# Variants of a nanobody against a sigma-70 region 4 protein

The target is an RNA polymerase sigma-70 region 4 domain-containing protein from Bacillaceae.

Target sequence: MDNAEGVKTLLSDYPKFVSRKRLGEYEAAEVLLDLHNALELADLTDRQREAIRLVYFEDLTQAEAGKRMGIAKQNVEAYISNAARKIAGIYYYWAGHGEGYSTGGRING

Starting nanobody (VHH): QVQLVESGGGMVQPGGSLRLSCAASGFTFRLYGMSWVRRAPGKGPEWVSTIVWFLGVPYYADSVKGRFTISRDNAKNTLYLQMNSLKPEDTALYYCARSRGRLGNVELEKHWGQGTQVTVSS

Predicted starting complex, target first:
């Protein structure tokens, strides 16, 4: 089972993990490495990437991101929700579970 | 059409420095992670470094950590690799690529540049 809400929470916490990594915290470095790998493997569209960047990196509201992108707030929410689901699917694949994105699931070891 | 053009290679003595550039076009550069990969004579491709698109966090192979610095300029659509304290084993054809797959693994992107040659010899 993927957890898109957990992914959104992780994205919201991204600057905190970057700061902790700079202070030498191994756990934060591992969290960031996994997130960066998941972002690359999720095959996000340019619209999904832009929506994530504006909302979570540039800290815009969804309404503000919509204005920047020339689309309605509800479309921004959809891009983010779909992106988060794709990212959660990568974490689910790594867990080796048969739920959700089970095809090609990671085998322990 | 995605296009990547590397430049800045050349011949240097051991201990020398070079700065490689990669001019990117045909895609929204700021939204993609970028990597440097090198191919030494007679060897397969070796991952060197990646800079992610989300906050620009860099990652390095152990063999270059502390000597090489990856950076990007999203306004100029350009990726850089500053190479210091060069060693003969750094001799290779250096390619830039859009990142794919797990960081630290060589996942051959279908969008590669032509490469720029770096030769480190006495």
């Amino acid at each position: 089972m993927d957890n898109a809400e957990g992914v959104k929470t992780l994205l919201s916490d991204y600057p905190k993990f970057v700061s902790r990594k700079r202070l030498g915290e191994y756990e934060a470095a591992e969290v960031l490495l996994d997130l960066h790998n998941a972002l690359e493997l999720a095959d996000l569209t340019d619209r999904q990437r832009e929506a994530i960047r504006l909302v979570y990196f540039e800290d815009l509201t969804q309404a503000e991101a919509g204005k920047r992108m020339g689309i309605a707030k509800q479309n921004v929410e959809a891009y983010i929700s779909n992106a988060a689901r794709k990212i959660a699917g990568i974490y689910y694949y790594w867990a080796g579970h048969g739920e959700g994105y089970s095809t090609g699931g990671r085998i322990n070891g | 059409q995605v296009q990547l053009v590397e430049s800045g290679g050349g011949m240097v003595q051991p201990g020398g420095s070079l700065r490689l550039s990669c001019a990117a076009s045909g895609f929204t550069f700021r939204l993609y992670g970028m990597s440097w990969v090198r191919r030494a004579p007679g060897k397969g491709p070796e991952w060197v470094s990646t800079i992610v698109w989300f906050l620009g966090v860099p990652y390095y192979a152990d063999s270059v950590k502390g000597r090489f610095t990856i950076s990007r300029d999203n306004a100029k659509n350009t990726l850089y690799l500053q190479m210091n304290s060069l060693k003969p084993e750094d001799t290779a054809l250096y390619y830039c690529a859009r990142s794919r797959g797990r960081l630290g693994n060589v996942e051959l992107e279908k969008h590669w540049g032509q490469g720029t040659q770096v030769t480190v010899s006495s």

The site is mostly helical, mixing nonpolar and aromatic target residues (Tyr14, Leu33, Leu39, Phe57) with polar and charged ones (His36, Asn37, Glu40, Asp46, Arg49, Glu50). Numbering runs sequentially along each chain, without an antibody scheme.

All structures and binding outcomes here are computed, not measured. Each step makes one change to the parent, the best design so far.

## 1. L55G

Problem: Binder Leu55, in CDR2, rests against target Tyr14. Would L55G be predicted to loosen the binder's grip?

Solution: Yes, greatly. No reliable binding pose emerges. In this parent, the leucine may help hold the loop against the target.

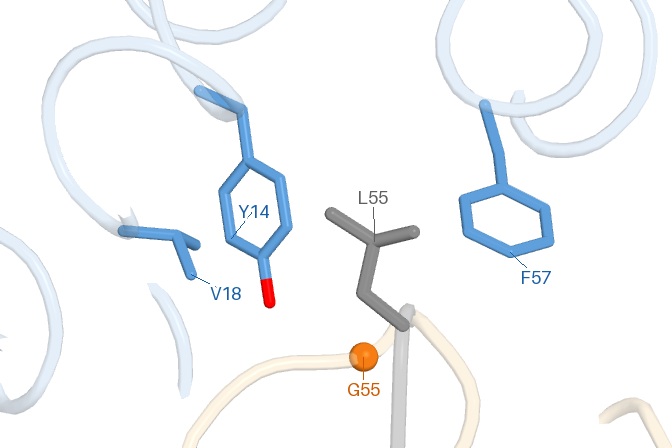
L55G laid onto the parent's pose, with the old side chain gray, the new residue orange, and target Tyr14, Val18 and Phe57 blue. Only one of the repeated predictions is pictured each time, with dashes for its possible hydrogen bonds; the discussion ignores those that don't recur across predictions.

## 2. F54E

Problem: Binder Phe54, in CDR2, contacts target Tyr14, Leu39 and Phe57, and its backbone hydrogen-bonds to Tyr14. Does F54E enhance predicted affinity?

Solution: No, it falls sharply, and the binder's placement becomes uncertain. Burying a carboxylate in this largely nonpolar pocket is probably costly.

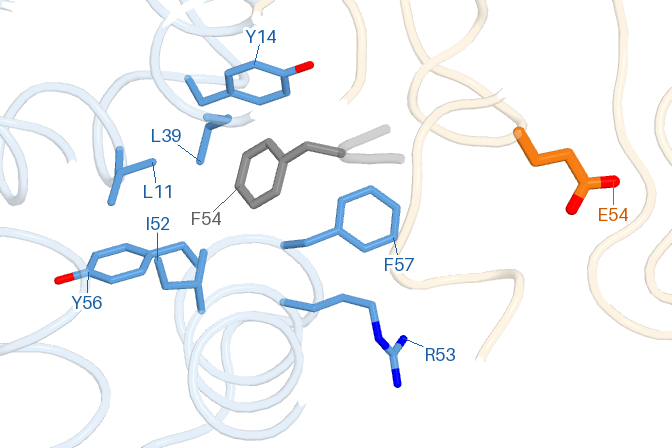
F54E laid onto the parent's pose, with target Tyr14, Leu39 and Phe57.

## 3. Y59V

Problem: Binder Tyr59, in CDR2, lies against target Leu33 and His36 and hydrogen-bonds to the histidine. Is Y59V expected to make the binder less sticky?

Solution: Yes, much less, and no convincing pose is found. Valine is probably too short to replace the ring, and its side chain cannot hydrogen-bond.

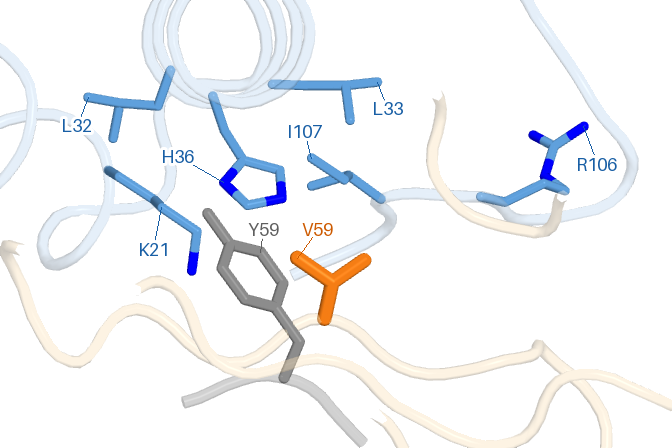
Y59V with target Lys21, Leu32, Leu33 and His36.

## 4. L103I

Problem: Binder Leu103, in CDR3, touches target Leu33 and Asn37, with a backbone hydrogen bond to Asn37. What is the likely effect of L103I?

Solution: A predicted gain in binding, so this variant becomes the parent. Ile103 keeps the Leu33 contact and the backbone bond. Its branching may suit the loop's shape, though no new contact explains the gain.

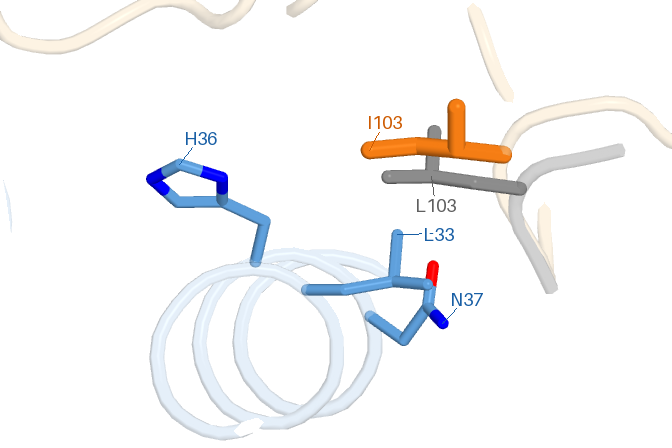
L103I with target Leu33, His36 and Asn37.

## 5. R102F

Problem: Binder Arg102, in CDR3, leans on target Asn37. Would R102F weaken the modelled grip?

Solution: Yes, severely. Phe102 meets target Leu41 instead, and the binder shifts position. A rigid, nonpolar ring may suit this spot less than a flexible, positively charged chain.

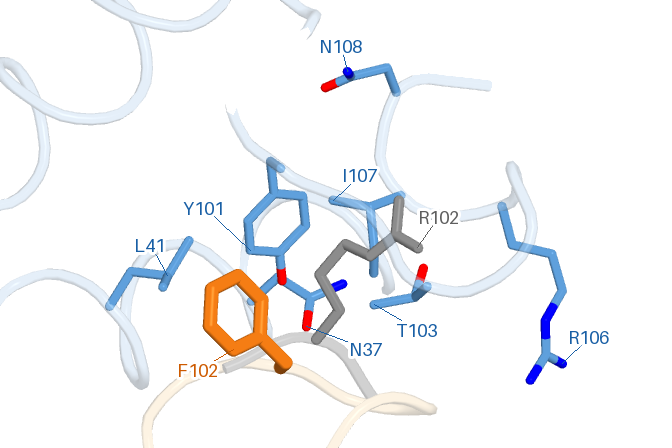
R102F with target Asn37, Leu41 and Tyr101.

## 6. R100T

Problem: Binder Arg100, in CDR3, has no consistent contact with the target. Does R100T raise computed affinity over the parent's?

Solution: Yes, and the change is carried forward alongside L103I. Thr100 only grazes target Glu40, so the benefit may be indirect, perhaps through the loop's conformation.

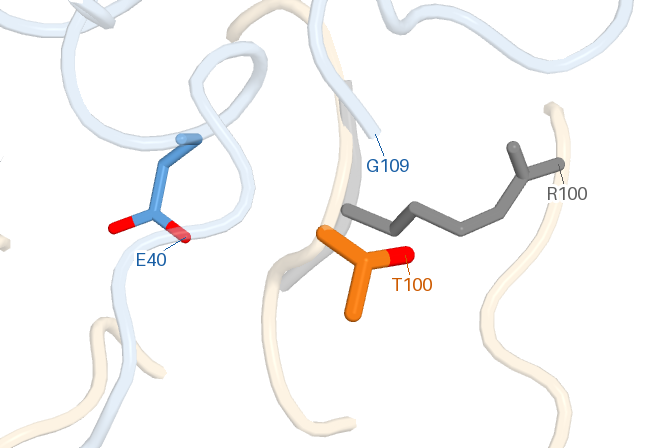
R100T with target Glu40 and Gly109.

## 7. R102K

Problem: Binder Arg102 now touches target Asn37, Leu41 and Trp94. With R102K, is the binder predicted to become less sticky?

Solution: No, about equally sticky, and the parent keeps arginine. Lys102 retains the Asn37 and Leu41 contacts, while binder Phe54 reaches target Leu11 and binder Leu55 reaches target Phe57. Either long, positive side chain seems to serve.

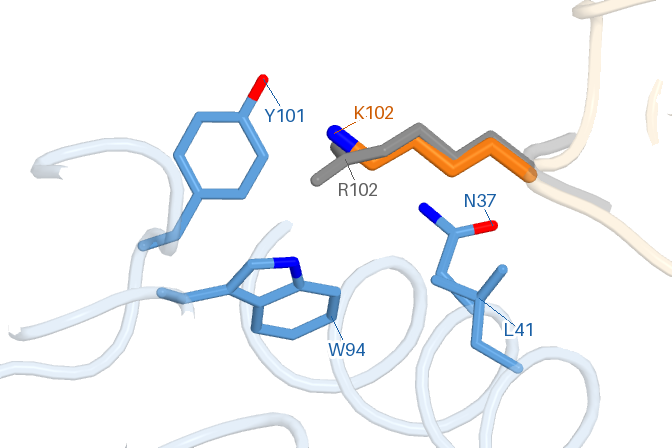
R102K with target Asn37, Leu41 and Trp94.

## 8. W53R

Problem: Binder Trp53, in CDR2, hydrogen-bonds to target Glu40 and lies against target Arg49. What is W53R likely to do?

Solution: It brings a large predicted loss in binding, with no dependable pose. Arginine could in principle pair with Glu40, but it gives up the broad ring and may repel Arg49.

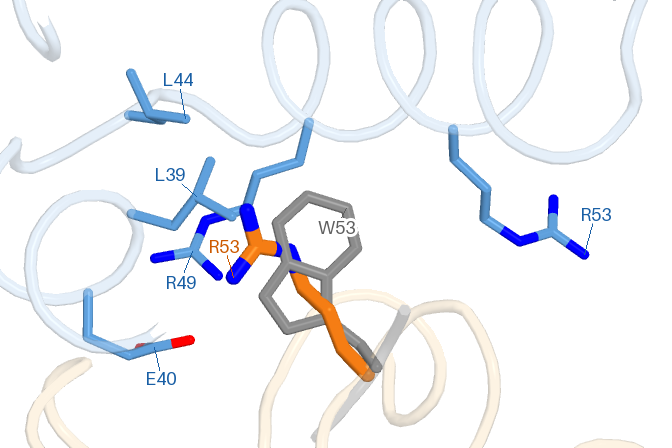
W53R laid onto the parent's pose, with target Glu40, Leu44 and Arg49.

## 9. I103W

Problem: Binder Ile103 touches target Leu33, and its backbone hydrogen-bonds to target Asn37. Would the I103W variant be expected to lose grip?

Solution: Yes, a great deal. Trp103 still meets Leu33, but the backbone bond is gone. The bulky ring may push the loop out of bonding position.

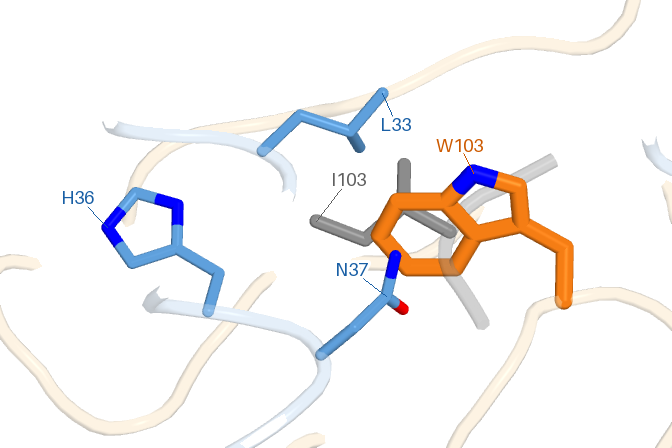
I103W with target Leu33, His36 and Asn37.

## 10. L31K

Problem: Binder Leu31, in CDR1, nestles against target Asp46, Arg49 and Glu50, with a backbone hydrogen bond to Arg49. Does L31K enhance predicted affinity?

Solution: No, it is greatly diminished. Lys31 keeps only the Arg49 interactions, and the binder moves. Binder Tyr32 loses target Asp46, and binder Phe54 loses its bond to target Tyr14; new contacts from binder Trp53 and Leu55 do not compensate. Leucine's fit appears to matter more than offering a charge to the nearby acids.

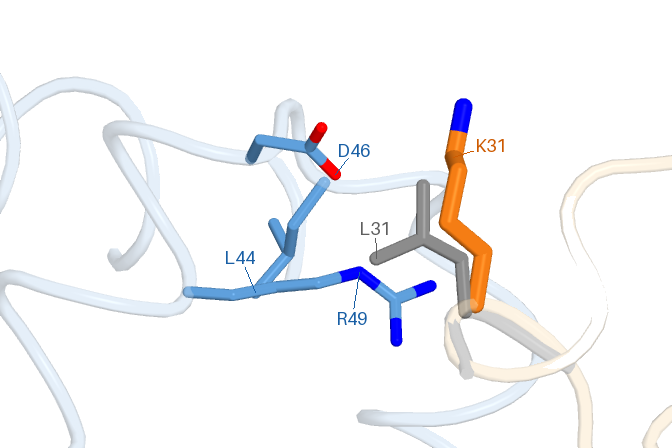
L31K with the parent laid onto the new pose, beside target Leu44, Asp46 and Arg49.

## 11. R30G

Problem: Binder Arg30, in CDR1, forms a salt bridge with target Glu50 but sits near the like charge of target Arg53. Does R30G make the modelled binder less sticky?

Solution: No, it is about as sticky, and the parent stays. Gly30 brushes target Arg53, which binder Leu31 now contacts. Losing an attraction and a repulsion together may roughly cancel.

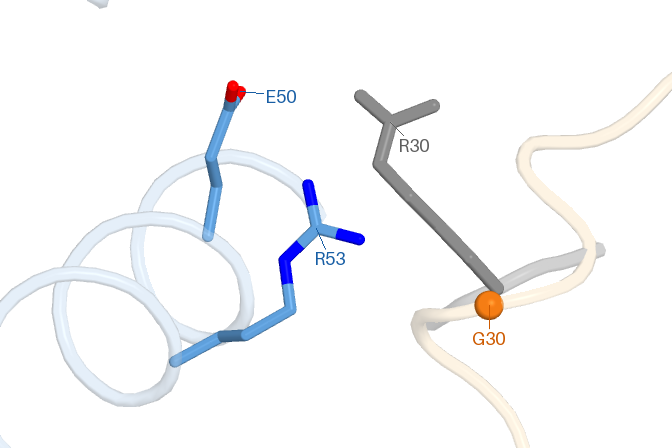
R30G with target Glu50 and Arg53.

## 12. Y59Q

Problem: Binder Tyr59 sets its ring against target Leu33 and His36 and hydrogen-bonds to the latter. What is the likely effect of Y59Q?

Solution: A steep loss in predicted binding, with no well-defined pose. Glutamine can hydrogen-bond, so polarity alone seems no substitute for the ring.

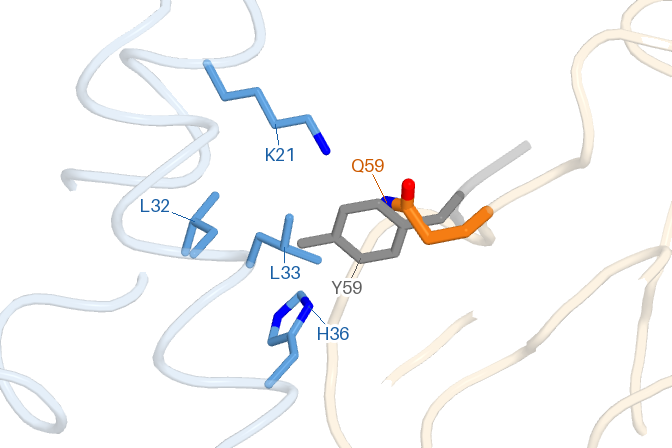
Y59Q with target Lys21, Leu32, Leu33 and His36.

## 13. L31N

Problem: Binder Leu31 contacts target Asp46, Arg49 and Glu50, and bonds to Arg49 through its backbone. Would L31N loosen the predicted grip?

Solution: Yes, drastically. Yet Asn31 keeps the Arg49 interactions and adds hydrogen bonds to target Glu50 and Arg53. These probably fail to repay the lost packing and the cost of stripping water from polar groups.

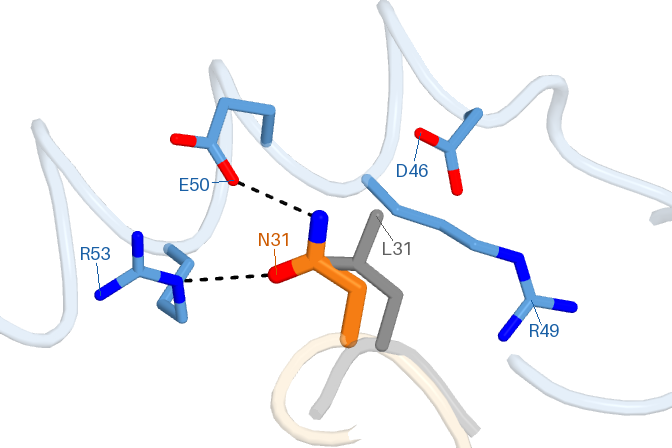
L31N with target Asp46, Arg49, Glu50 and Arg53.

## 14. Y59R

Problem: Binder Tyr59 spans target Leu33 and His36, with a hydrogen bond to His36. Does Y59R improve computed affinity?

Solution: No, it drops far below the parent's, and the binder cannot be placed reliably. Arginine's flat, charged tip apparently cannot stand in for a neutral aromatic ring.

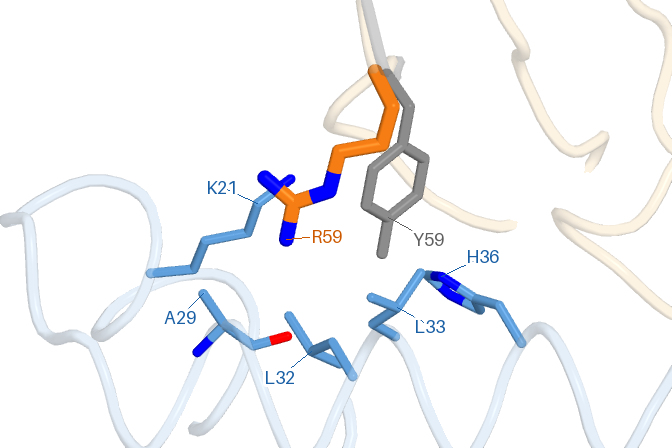
Y59R laid onto the parent's pose, with target Lys21, Leu33 and His36.

## 15. F54W

Problem: Binder Phe54 sits among target Tyr14, Leu39, Ile52 and Phe57, its backbone bonded to Tyr14. With F54W, is the binder expected to be less sticky?

Solution: Yes, far less. Trp54 still hydrogen-bonds to Tyr14 and adds target His36, but loses the backbone bond and Ile52, which binder Trp53 now touches. The larger ring probably seats less well in the pocket.

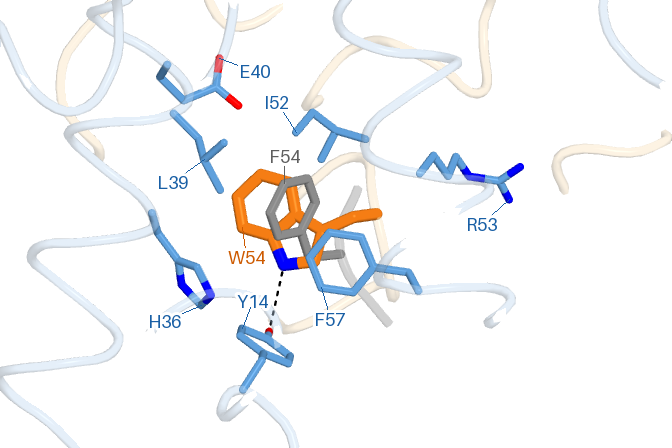
F54W with target Tyr14, His36, Leu39, Ile52 and Phe57.

## 16. G101L

Problem: Binder Gly101, in CDR3, lightly contacts target Glu40 and Leu41. What is the likely effect of G101L?

Solution: A large predicted loss in binding. Leu101 merely skims Glu40, and the contacts do not explain so big a drop. The loop may need glycine's small size or backbone freedom.

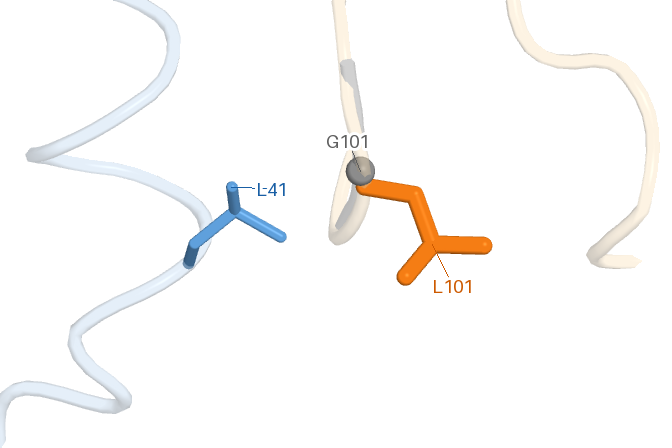
G101L with target Leu41.

## 17. L55G

Problem: Binder Leu55 rests against target Tyr14 in the current parent. Would L55G be predicted to loosen the grip?

Solution: No, the modelled grip tightens, and the change is kept. Gly55 only grazes target Tyr14 and Phe57, but binder Trp53 gains target Leu44, and binder Phe54 gains target Leu11 and Arg53. Glycine may let these neighboring rings settle closer. The same change fares far worse in step 1, so its effect seems to depend on L103I, R100T or both.

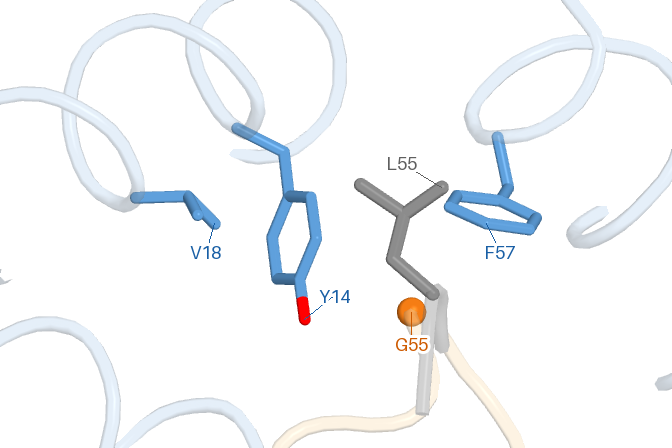
L55G with target Tyr14, Val18 and Phe57.

## The resulting design and what the target favors

The best design carries L55G, R100T and L103I. Its predicted binding is far better than the starting nanobody's, and its interface is modelled with confidence.

Final sequence: QVQLVESGGGMVQPGGSLRLSCAASGFTFRLYGMSWVRRAPGKGPEWVSTIVWFGGVPYYADSVKGRFTISRDNAKNTLYLQMNSLKPEDTALYYCARSTGRIGNVELEKHWGQGTQVTVSS

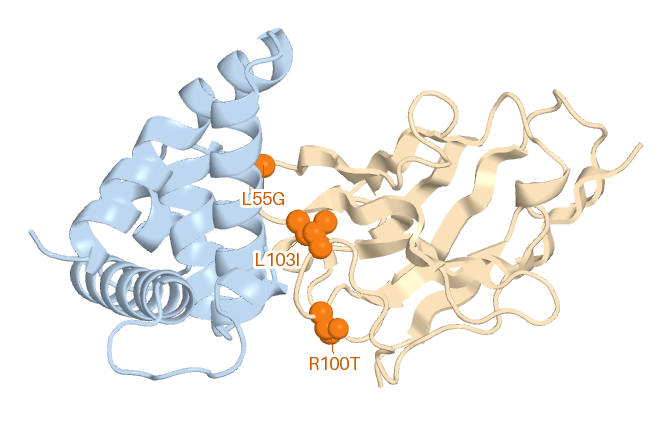
The whole final complex, target pale blue and binder pale orange, with L55G, R100T and L103I marked as orange spheres.

The predictions favor an aromatic core in the binder's CDR2: Trp53 against target Leu39, Leu44 and Arg49; Phe54 in the pocket around target Tyr14, Leu39, Ile52 and Phe57; and Tyr59 on target Leu33 and His36. Medium-sized nonpolar side chains flank it, with binder Leu31 and Ile103 also making backbone hydrogen bonds to target Arg49 and Asn37, respectively.

Elsewhere in the binder, they favor threonine at 100, glycine at 101, and arginine or lysine at 102, while the salt bridge from position 30 appears dispensable. Glycine at 55 is favored only in the design with the altered CDR3.

The predictions argue against trading the aromatic anchors for small, polar or charged residues, placing lysine or asparagine at 31, or adding nonpolar bulk at 54 and 101 to 103.